# Design review of a minibinder for a YbaB/EbfC family protein

The starting design is a 94-residue minibinder that lays two helices across a strand and the neighbouring helical surface of its target, a YbaB/EbfC DNA-binding family protein from Amycolatopsis. All structures and binding effects described here come from computation, not experiment.

Target: MHGEASNADGSVAVTVTPTGAVVDLRLTPEATQRPHTQLQRELLEAIRVATERAGEATPAPSAATRRLPPPRPSAAQRRRSRH

Starting design: MKSKKEEIREYYNLAKILFNRIVELAEKEEEEEEEDEELYIYVFFDIAYGLFYEIREEIKKDDDEELREILKDVDKMAAFAEKVKKKRKKKRKR

Folding the sequences together gives this model.
């Protein structure tokens, strides 16, 4: 499952694997219209967000719910709420 | 808790991603995608420039073999990207 993210105006788009490896990076000319340090931060942020999405393996926020046999997207805290 | 060294590794990985795009686009020769190539080169140099500064500052505090290797690698990538940039500009001039 790949994770995807882009910056606010879509001038930066990244696709990453669940391990955090970037498999695609796309830029548009609009990306050069902002300060260089801002662009670098947006690139790193997009990668960070895409990596988190790839690690969660779902398109929606995954909260532990009592209704699901829940695969937990991340094992930060485990509770056996329901099977 | 992100150390400066870990931050340098993040930027280094980003630089490598952009460099791989530059190499891929350079191999296509005479493609109309040369404008996309210049964009990736532009962003790559911004990142490389910052890496040169931050690595040199960090080595002053604590000499580190990994950081020296990263510095050498980024320097090599920048040299290649510079050649690609100059080659493409020559093709655009009459």
């Amino acid at each position: 499952m790949h994770g995807e993210a882009s910056n606010a105006d879509g001038s930066v788009a990244v696709t990453v694997t669940p391990t955090g490896a970037v498999v695609d990076l796309r830029l548009t000319p609009e990306a050069t219209q902002r300060p260089h340090t801002q662009l670098q931060r947006e690139l790193l942020e997009a990668i960070r967000v895409a990596t988190e999405r790839a690690g969660e393996a779902t398109p929606a926020p995954s909260a532990a719910t009592r209704r699901l046999p829940p695969p937990r997207p991340s094992a930060a805290q485990r509770r056996r709420s329901r099977h | 808790m992100k150390s400066k060294k870990e931050e340098i590794r993040e930027y280094y990985n980003l630089a490598k991603i952009l460099f791989n795009r530059i190499v891929e686009l350079a191999e296509k020769e005479e493609e109309e995608e040369e404008e996309d190539e210049e964009l990736y080169i532009y962003v790559f140099f911004d990142i490389a420039y910052g890496l040169f500064y931050e690595i040199r500052e960090e080595i002053k505090k604590d000499d580190d073999e990994e950081l020296r290797e990263i510095l050498k690698d980024v320097d090599k990538m920048a040299a290649f990207a510079e050649k690609v940039k100059k080659k493409r500009k020559k093709k655009r001039k009459r």

On the binder's first helix, Tyr11 and Leu14 meet target Leu44, and Ile17 rests against target Val22 and Leu25. On the second, Tyr40 hydrogen-bonds to the backbone of target Leu25 and Leu27, while Tyr42 and Asp46 bond to target His36. Each step modifies the reference, the best design so far, and is judged against it. Residues belong to the binder unless marked as the target's.

Step 1. The replacements are glutamate 10 to glutamine, arginine 21 to glutamine and aspartate 46 to threonine. Glu10 grazes target Leu44, Arg21 sits near the like-charged target Arg26, and Asp46 bonds to target His36 and Gln40. The result is a predicted loss. The variant has no reliable pose, so its contacts cannot explain why.

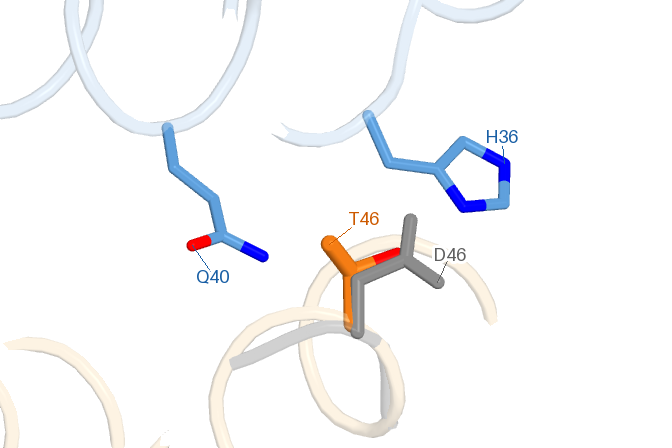
Aspartate 46 to threonine, overlaid on the reference pose near target His36 and Gln40, with the old side chain gray, the new one orange and target residues blue. These views use one predicted model apiece and draw its polar contacts as dashes; the discussion ignores those that don't recur across predictions.

Step 2. Changing leucine 39 to lysine and isoleucine 47 to histidine alters residues that touch target Leu27 and Thr28, and target Gln40, respectively. A large loss is predicted, with no dependable placement. Polar groups may be costly where hydrocarbon had covered the target.

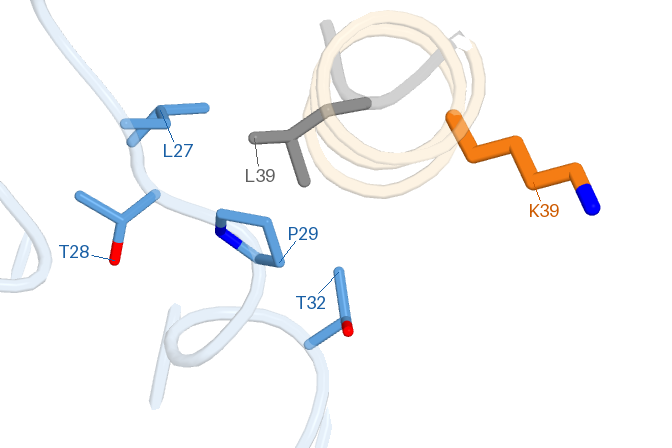
Leucine 39 to lysine, overlaid near target Leu27, Thr28, Pro29 and Thr32.

Step 3. This step takes glutamate 10 to proline, tyrosine 42 to histidine and valine 43 to alanine. Glu10 brushes target Leu44, Tyr42 meets target Thr32 and His36, and Val43 covers target Leu27 and Leu39. The prediction is a loss, and the pose is uncertain. Proline may disturb the helix, while the smaller side chains may leave gaps.

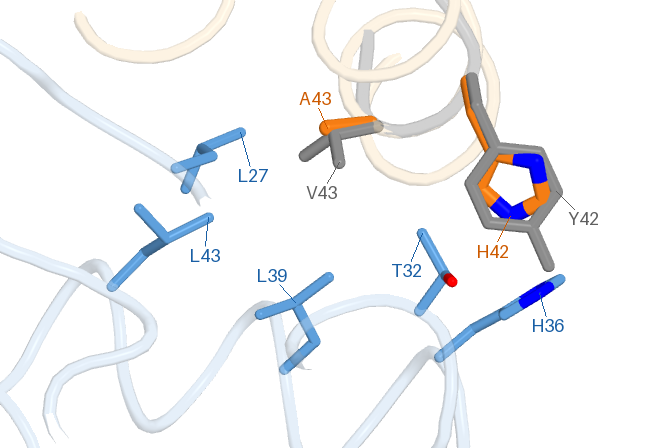
Valine 43 to alanine and tyrosine 42 to histidine, overlaid near target Leu27, Thr32 and His36.

Step 4. Valine 43 to leucine accompanies isoleucine 47 to serine. Val43 lies against target Leu27 and Leu39, and Ile47 against target Gln40. The pair brings a large predicted loss. No convincing pose emerges, though serine plausibly offers too little nonpolar surface.

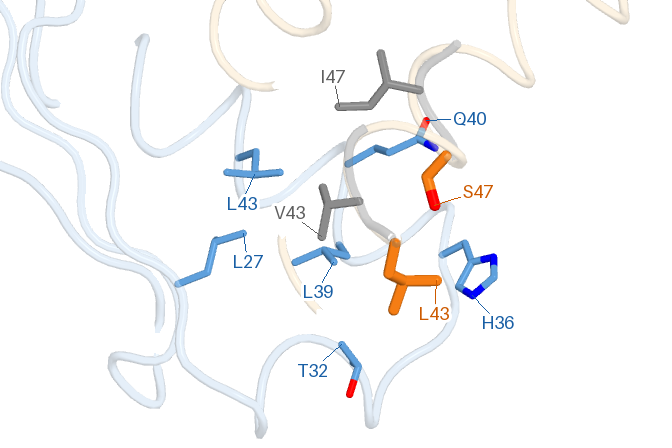
Valine 43 to leucine and isoleucine 47 to serine, overlaid near target Leu27, Leu39 and Gln40.

Step 5. Leucine 39 to aspartate and valine 43 to isoleucine both change residues resting on target Leu27. The predicted loss is large, and the placement unresolved. As in step 2, a charge beside that leucine may be unwelcome, though neither step isolates it.

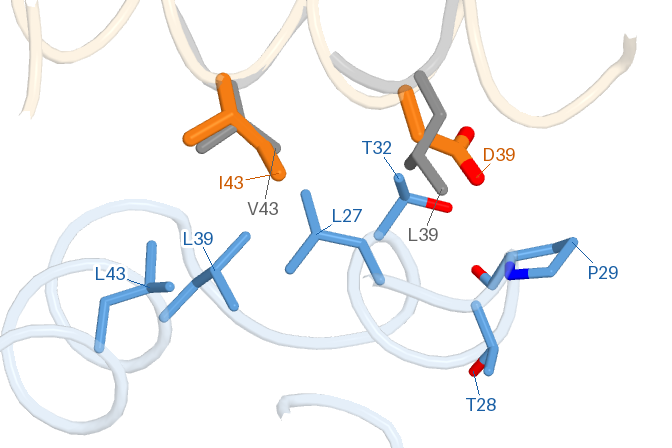
Leucine 39 to aspartate and valine 43 to isoleucine, overlaid near target Leu27, Thr28 and Leu39.

Step 6. Next come isoleucine 17 to phenylalanine and phenylalanine 44 to tyrosine. Ile17 touches target Val22 and Leu25, while Phe44 has no steady partner. A predicted gain makes this the reference. Phe17 spans target Val22 through Leu25, and Tyr44 grazes target Leu27. The binder shifts, letting Asn13 and Arg21 bond to the backbone of target Gly20 and Leu25, respectively, and Leu14 reach target Ile47. Leu39 leaves target Leu27 and Thr28, and Tyr40 loses its bond to target Leu25. Broader coverage of the strand probably helps, but either replacement could contribute.

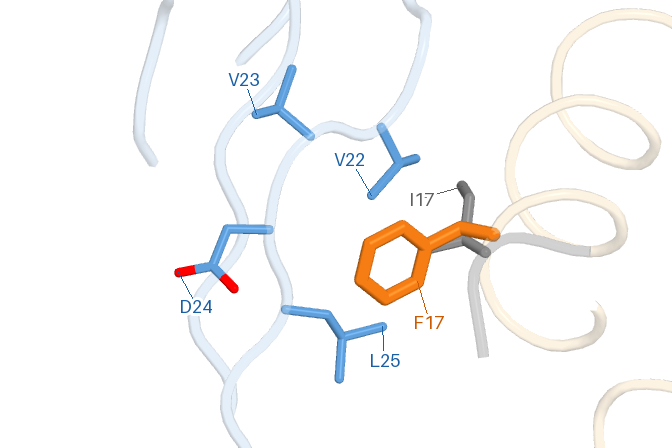
Isoleucine 17 to phenylalanine beside target Val22 through Leu25.

Step 7. Leucine 18 to phenylalanine is paired with leucine 51 to asparagine. Leu18 only just reaches target Leu25, and Leu51 leans on target Gln40. A large predicted loss follows, without a trustworthy pose. Crowding by the ring or asparagine's poor fit to helices could be responsible.

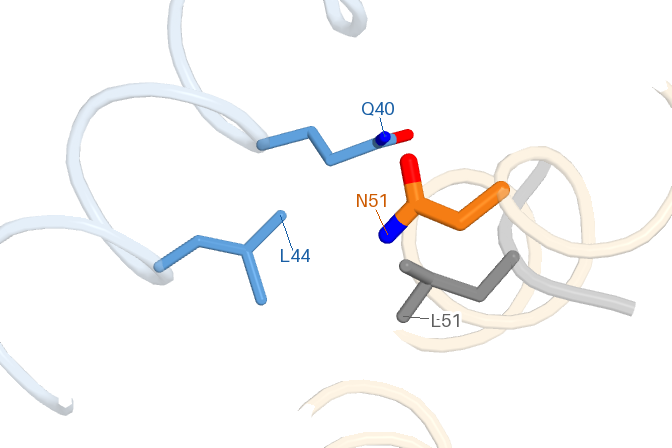
Leucine 51 to asparagine, overlaid near target Gln40 and Leu44.

Step 8. The replacements are aspartate 46 to tryptophan, isoleucine 47 to threonine and glutamate 54 to methionine. Asp46 touches target His36, Ile47 meets target Leu39 and Gln40, and Glu54 bonds to that glutamine. Together they give a large predicted loss and no settled pose. Added bulk, reduced nonpolar contact and a missing hydrogen bond are all possible causes.

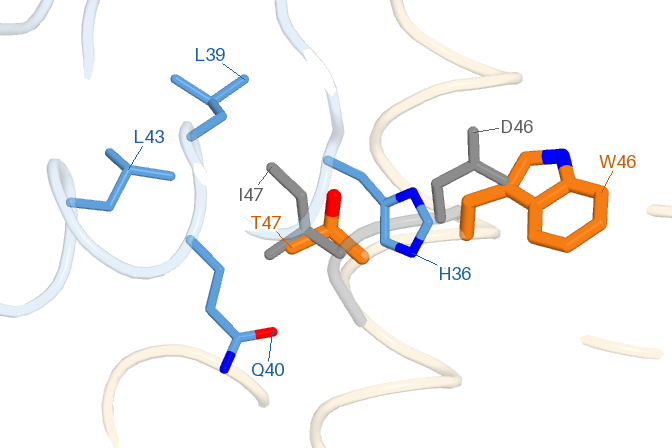
Isoleucine 47 to threonine and aspartate 46 to tryptophan, overlaid near target His36, Leu39 and Gln40.

Step 9. This step changes lysine 2 to methionine, glutamate 37 to alanine and valine 43 to threonine. Lys2 lies near target Arg48, Glu37 has no lasting contact, and Val43 now touches target Thr32. The outcome is a predicted gain, and all three carry forward. Met2 settles against target Arg48, Thr43 meets target Thr32 and His36, and Ala37 stays clear. Leu39 reaches target Thr32 and Asp46 bonds to target His36, although Leu14 releases target Leu43 and Glu54 loses its bond. Relief of charge repulsion and a snugger second helix may both help.

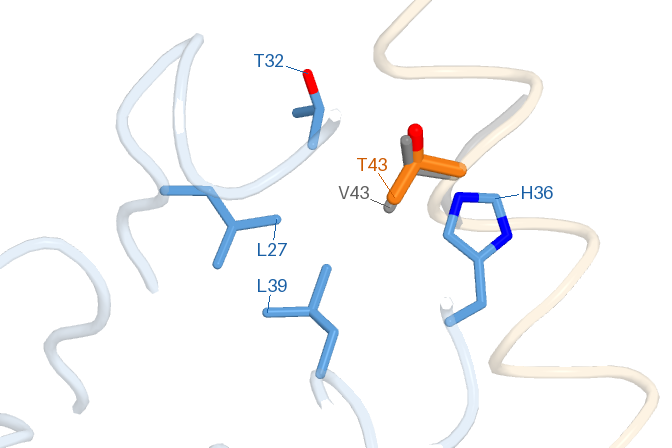
Valine 43 to threonine beside target Leu27, Thr32, His36 and Leu39.

Step 10. Glutamate 7 to aspartate joins asparagine 13 to leucine and isoleucine 47 to methionine. Glu7 has no regular partner, Asn13 bonds to the backbone of target Gly20, and Ile47 covers target Leu39 and Gln40. A large loss is predicted. Asp7 skims target Arg48, Leu13 cannot make the bond, and Met47 touches target His36, Leu39 and Leu43. Thr43's contact and Asp46's bond with target His36 also disappear, suggesting that both helices lose some grip.

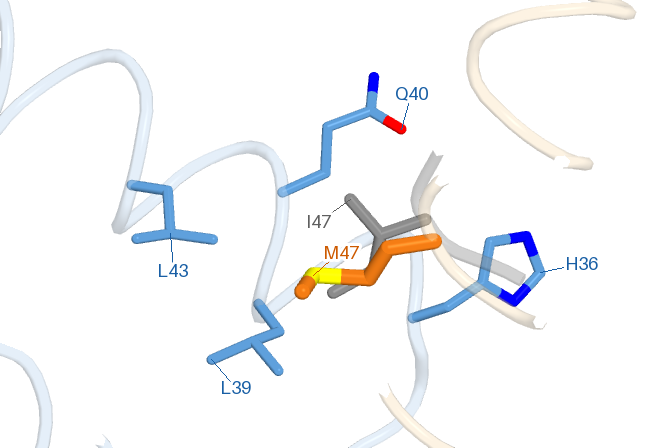
Isoleucine 47 to methionine beside target His36, Leu39, Gln40 and Leu43.

Step 11. Here the changes are phenylalanine 17 to threonine, tyrosine 40 to leucine and leucine 51 to methionine. Phe17 spans the target strand, Tyr40 bonds to the backbone of target Leu27, and Leu51 touches target Gln40. They produce a predicted loss. Met51 keeps its partner, but Thr17 reaches only target Val22 and Leu25, Leu40 lacks the bonding hydroxyl, and Arg21 loses a salt bridge to target Asp24. A looser hold on the strand is the likely cost.

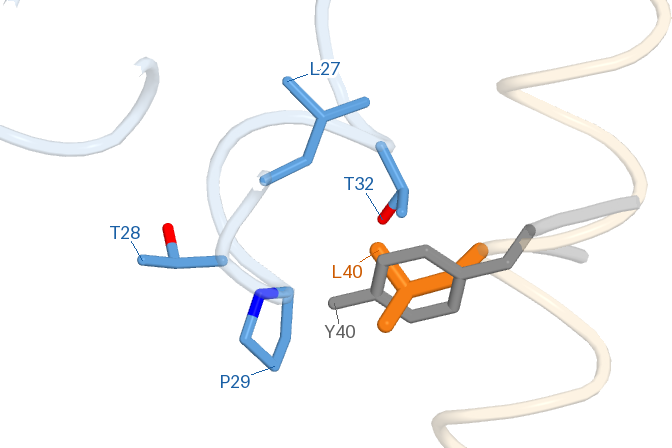
Tyrosine 40 to leucine beside target Leu27, Thr28, Pro29 and Thr32.

Step 12. Threonine 43 to asparagine comes with leucine 51 to glutamate. Thr43 contacts target Thr32 and His36, and Leu51 target Gln40. The variant shows a large predicted loss and cannot be placed reliably. As in step 7, position 51 may suffer from turning polar, though Asn43 could also matter.

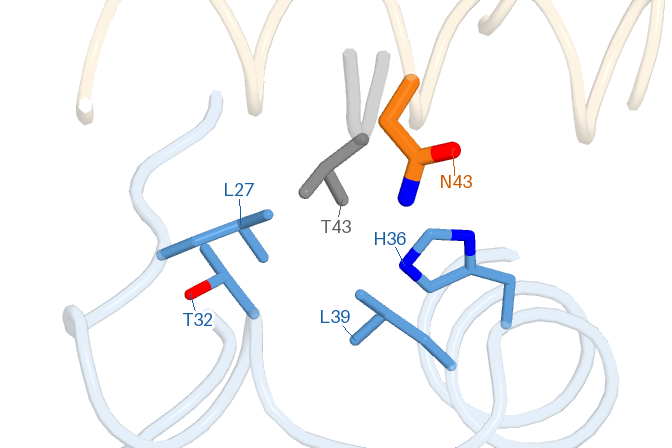
Threonine 43 to asparagine, overlaid near target Leu27, Thr32, His36 and Leu39.

Step 13. The replacements are glutamate 10 to glutamine, tyrosine 11 to lysine and aspartate 46 to asparagine. Glu10 forms a salt bridge with target Arg48, Tyr11 rests on target Leu44, and Asp46 bonds to target His36. A gain is predicted, and this becomes the reference. Gln10 lies against target Ile47 and Arg48, while Lys11 and Asn46 keep their partners. The salt bridge, the histidine bond and Thr43's contact with target His36 are gone. Leu14 regains target Leu43 and Glu54 its bond to target Gln40, which may compensate, but the contacts offer no clear explanation.

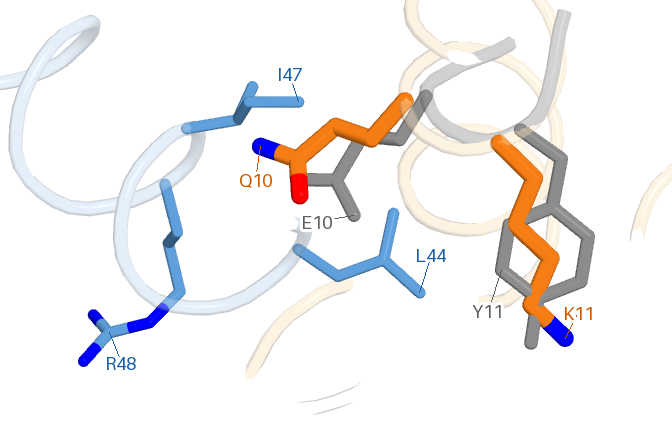
Glutamate 10 to glutamine and tyrosine 11 to lysine beside target Leu44, Ile47 and Arg48.

Step 14. This step takes leucine 14 to phenylalanine, leucine 18 to methionine and threonine 43 to glutamine. Leu14 nestles among target Leu43, Leu44 and Ile47, Leu18 grazes target Leu25, and Thr43 touches target Thr32. The predicted loss is large. Yet Phe14 adds target Leu25, Met18 keeps its light contact, and Gln43 bonds to the backbone of target Thr32 and Arg34. Leu39 and Tyr42 lose contact with target Thr32 and His36, respectively, so the larger side chains may displace their neighbours.

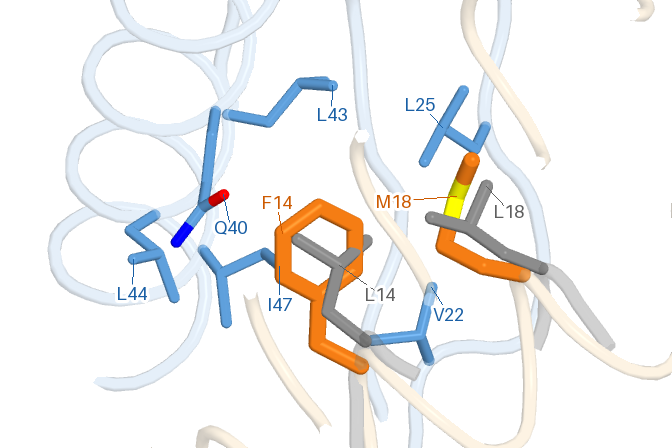
Leucine 14 to phenylalanine and leucine 18 to methionine beside target Leu25, Leu43, Leu44 and Ile47.

Step 15. Lysine 11 to histidine, phenylalanine 17 to histidine and glutamate 54 to leucine come together. Lys11 touches target Leu44, Phe17 covers the strand, and Glu54 bonds to target Gln40. The result is a predicted loss. His11 keeps its contact, but His17 meets only target Val22 and Leu25, and Leu54 scarcely reaches target Gln40. Reduced strand coverage and the missing bond are plausible causes.

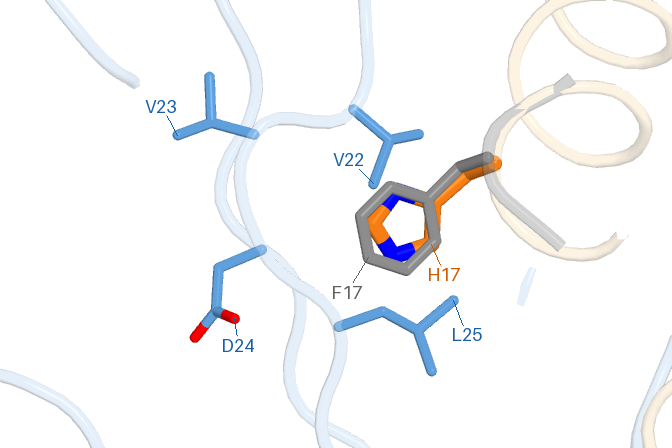
Phenylalanine 17 to histidine beside target Val22 through Leu25, with the reference overlaid on the new pose.

Step 16. Glutamate 27 to lysine and isoleucine 41 to phenylalanine alter residues with no steady target contact. Predicted binding is essentially unchanged, and the reference stands. Neither new side chain engages the target, which probably explains the indifference.

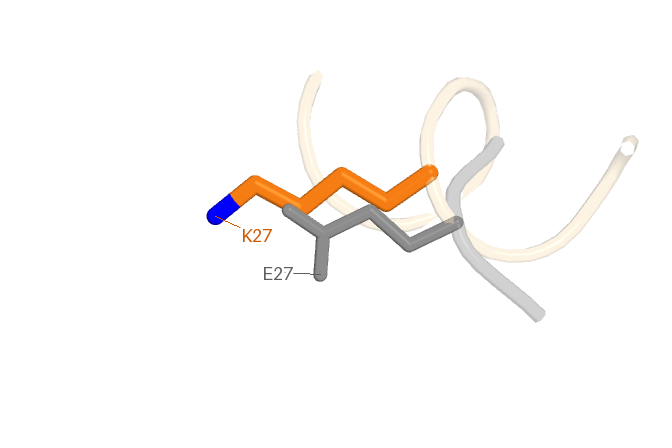
Glutamate 27 to lysine, with no target residue near enough to draw.

Step 17. The changes are phenylalanine 17 to alanine, leucine 39 to isoleucine and threonine 43 to histidine. Phe17 lies along the strand, while the others touch target Thr32. A predicted loss results. Ile39 and His43 retain that threonine, with His43 bonding to its backbone, but Ala17 reaches only target Val22 and Tyr40 loses its bond to target Leu27. The new bond apparently cannot offset the uncovered strand.

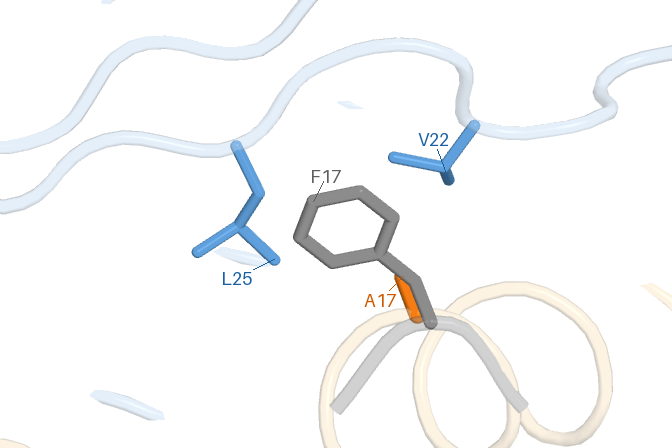
Phenylalanine 17 to alanine beside target Val22 and Leu25, with the reference overlaid on the new pose.

Step 18. Phenylalanine 17 to alanine and leucine 39 to isoleucine now accompany alanine 26 to glycine. Phe17 covers the strand, Leu39 meets target Thr32, and Ala26 has no steady partner. The prediction is a loss. Ile39 keeps its contact and Gly26 makes none, while Ala17 touches only target Val22 and Leu18 settles on target Leu25. The missing ring is the likeliest cause shared with step 17, though Ile39 is also common to both.

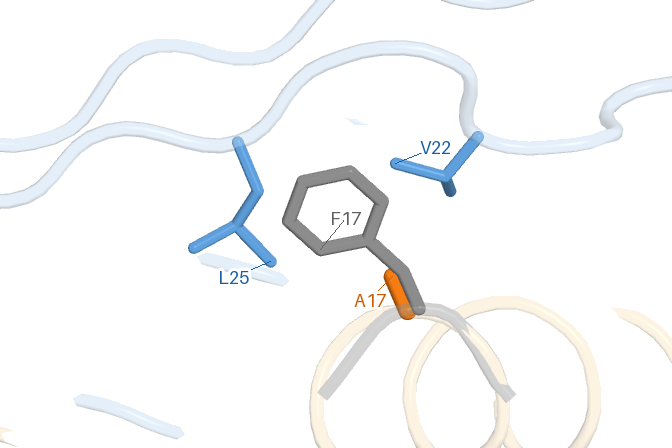
Phenylalanine 17 to alanine near target Val22 and Leu25, with the reference superimposed on the new pose.

Step 19. This step changes phenylalanine 17 to tyrosine, arginine 21 to lysine and glutamate 54 to tyrosine. Phe17 spans the strand, Arg21 engages target Asp24 and the backbone of target Leu25, and Glu54 bonds to target Gln40. A large loss is predicted. Tyr17 bonds to the backbone of target Leu25 but gives up target Val23, while Lys21 and Tyr54 find no stable partners. Lysine may be unable to mimic arginine's broad, forked tip, though its share of the loss is unknown.

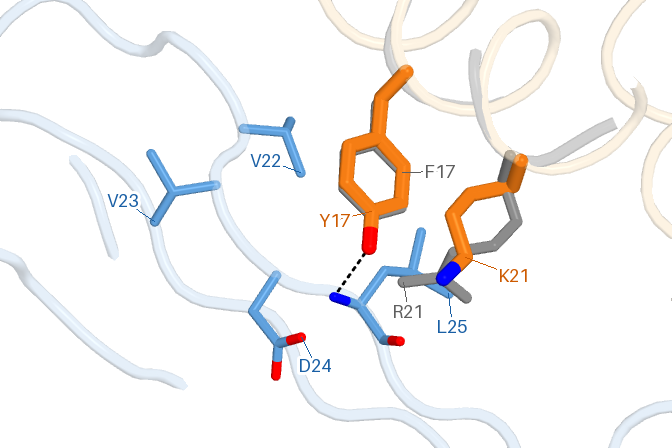
Phenylalanine 17 to tyrosine and arginine 21 to lysine beside target Val22 through Leu25.

The best design is the reference from step 13, a large predicted gain over the start, with a confidently modelled interface. It carries Phe17 and Tyr44 from step 6, Met2, Ala37 and Thr43 from step 9, and Gln10, Lys11 and Asn46 from step 13.

Final design: MMSKKEEIRQKYNLAKFLFNRIVELAEKEEEEEEEDAELYIYTYFNIAYGLFYEIREEIKKDDDEELREILKDVDKMAAFAEKVKKKRKKKRKR

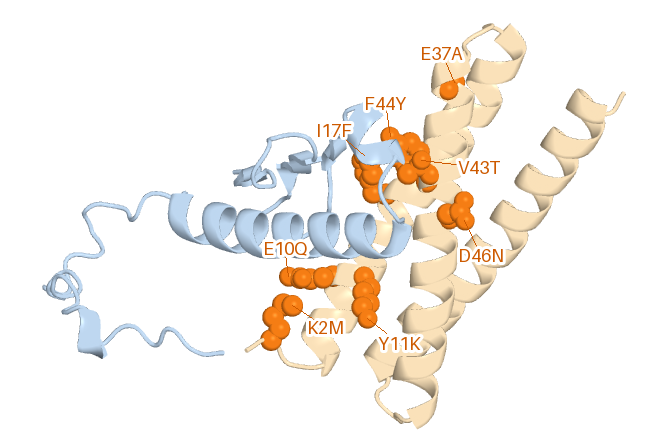
The final complex, with the target pale blue, the binder pale orange and side chains that differ from the start as orange spheres.

Because replacements always come in groups, the preferences at each position are inferences. Along the target strand and its adjoining loop, the predictions favor phenylalanine at 17, with Asn13, Arg21 and Tyr40 bonding to the target backbone and Arg21 also pairing with target Asp24. Against the target helix, they favor aliphatic Leu14, Ile47 and Leu51, with Glu54 bonding to target Gln40. Near target Thr32 and His36, the favored set is Leu39, Tyr42, a compact Thr43 and Asn46, while neutral residues at 2 and 10 suit target Arg48.

The predictions disfavor smaller residues at 17, charges at 39, extra bulk at 14 or 43, polar residues at 51, and every replacement tried at 47. They favor keeping both helices seated over adding a hydrogen bond at the expense of existing contacts.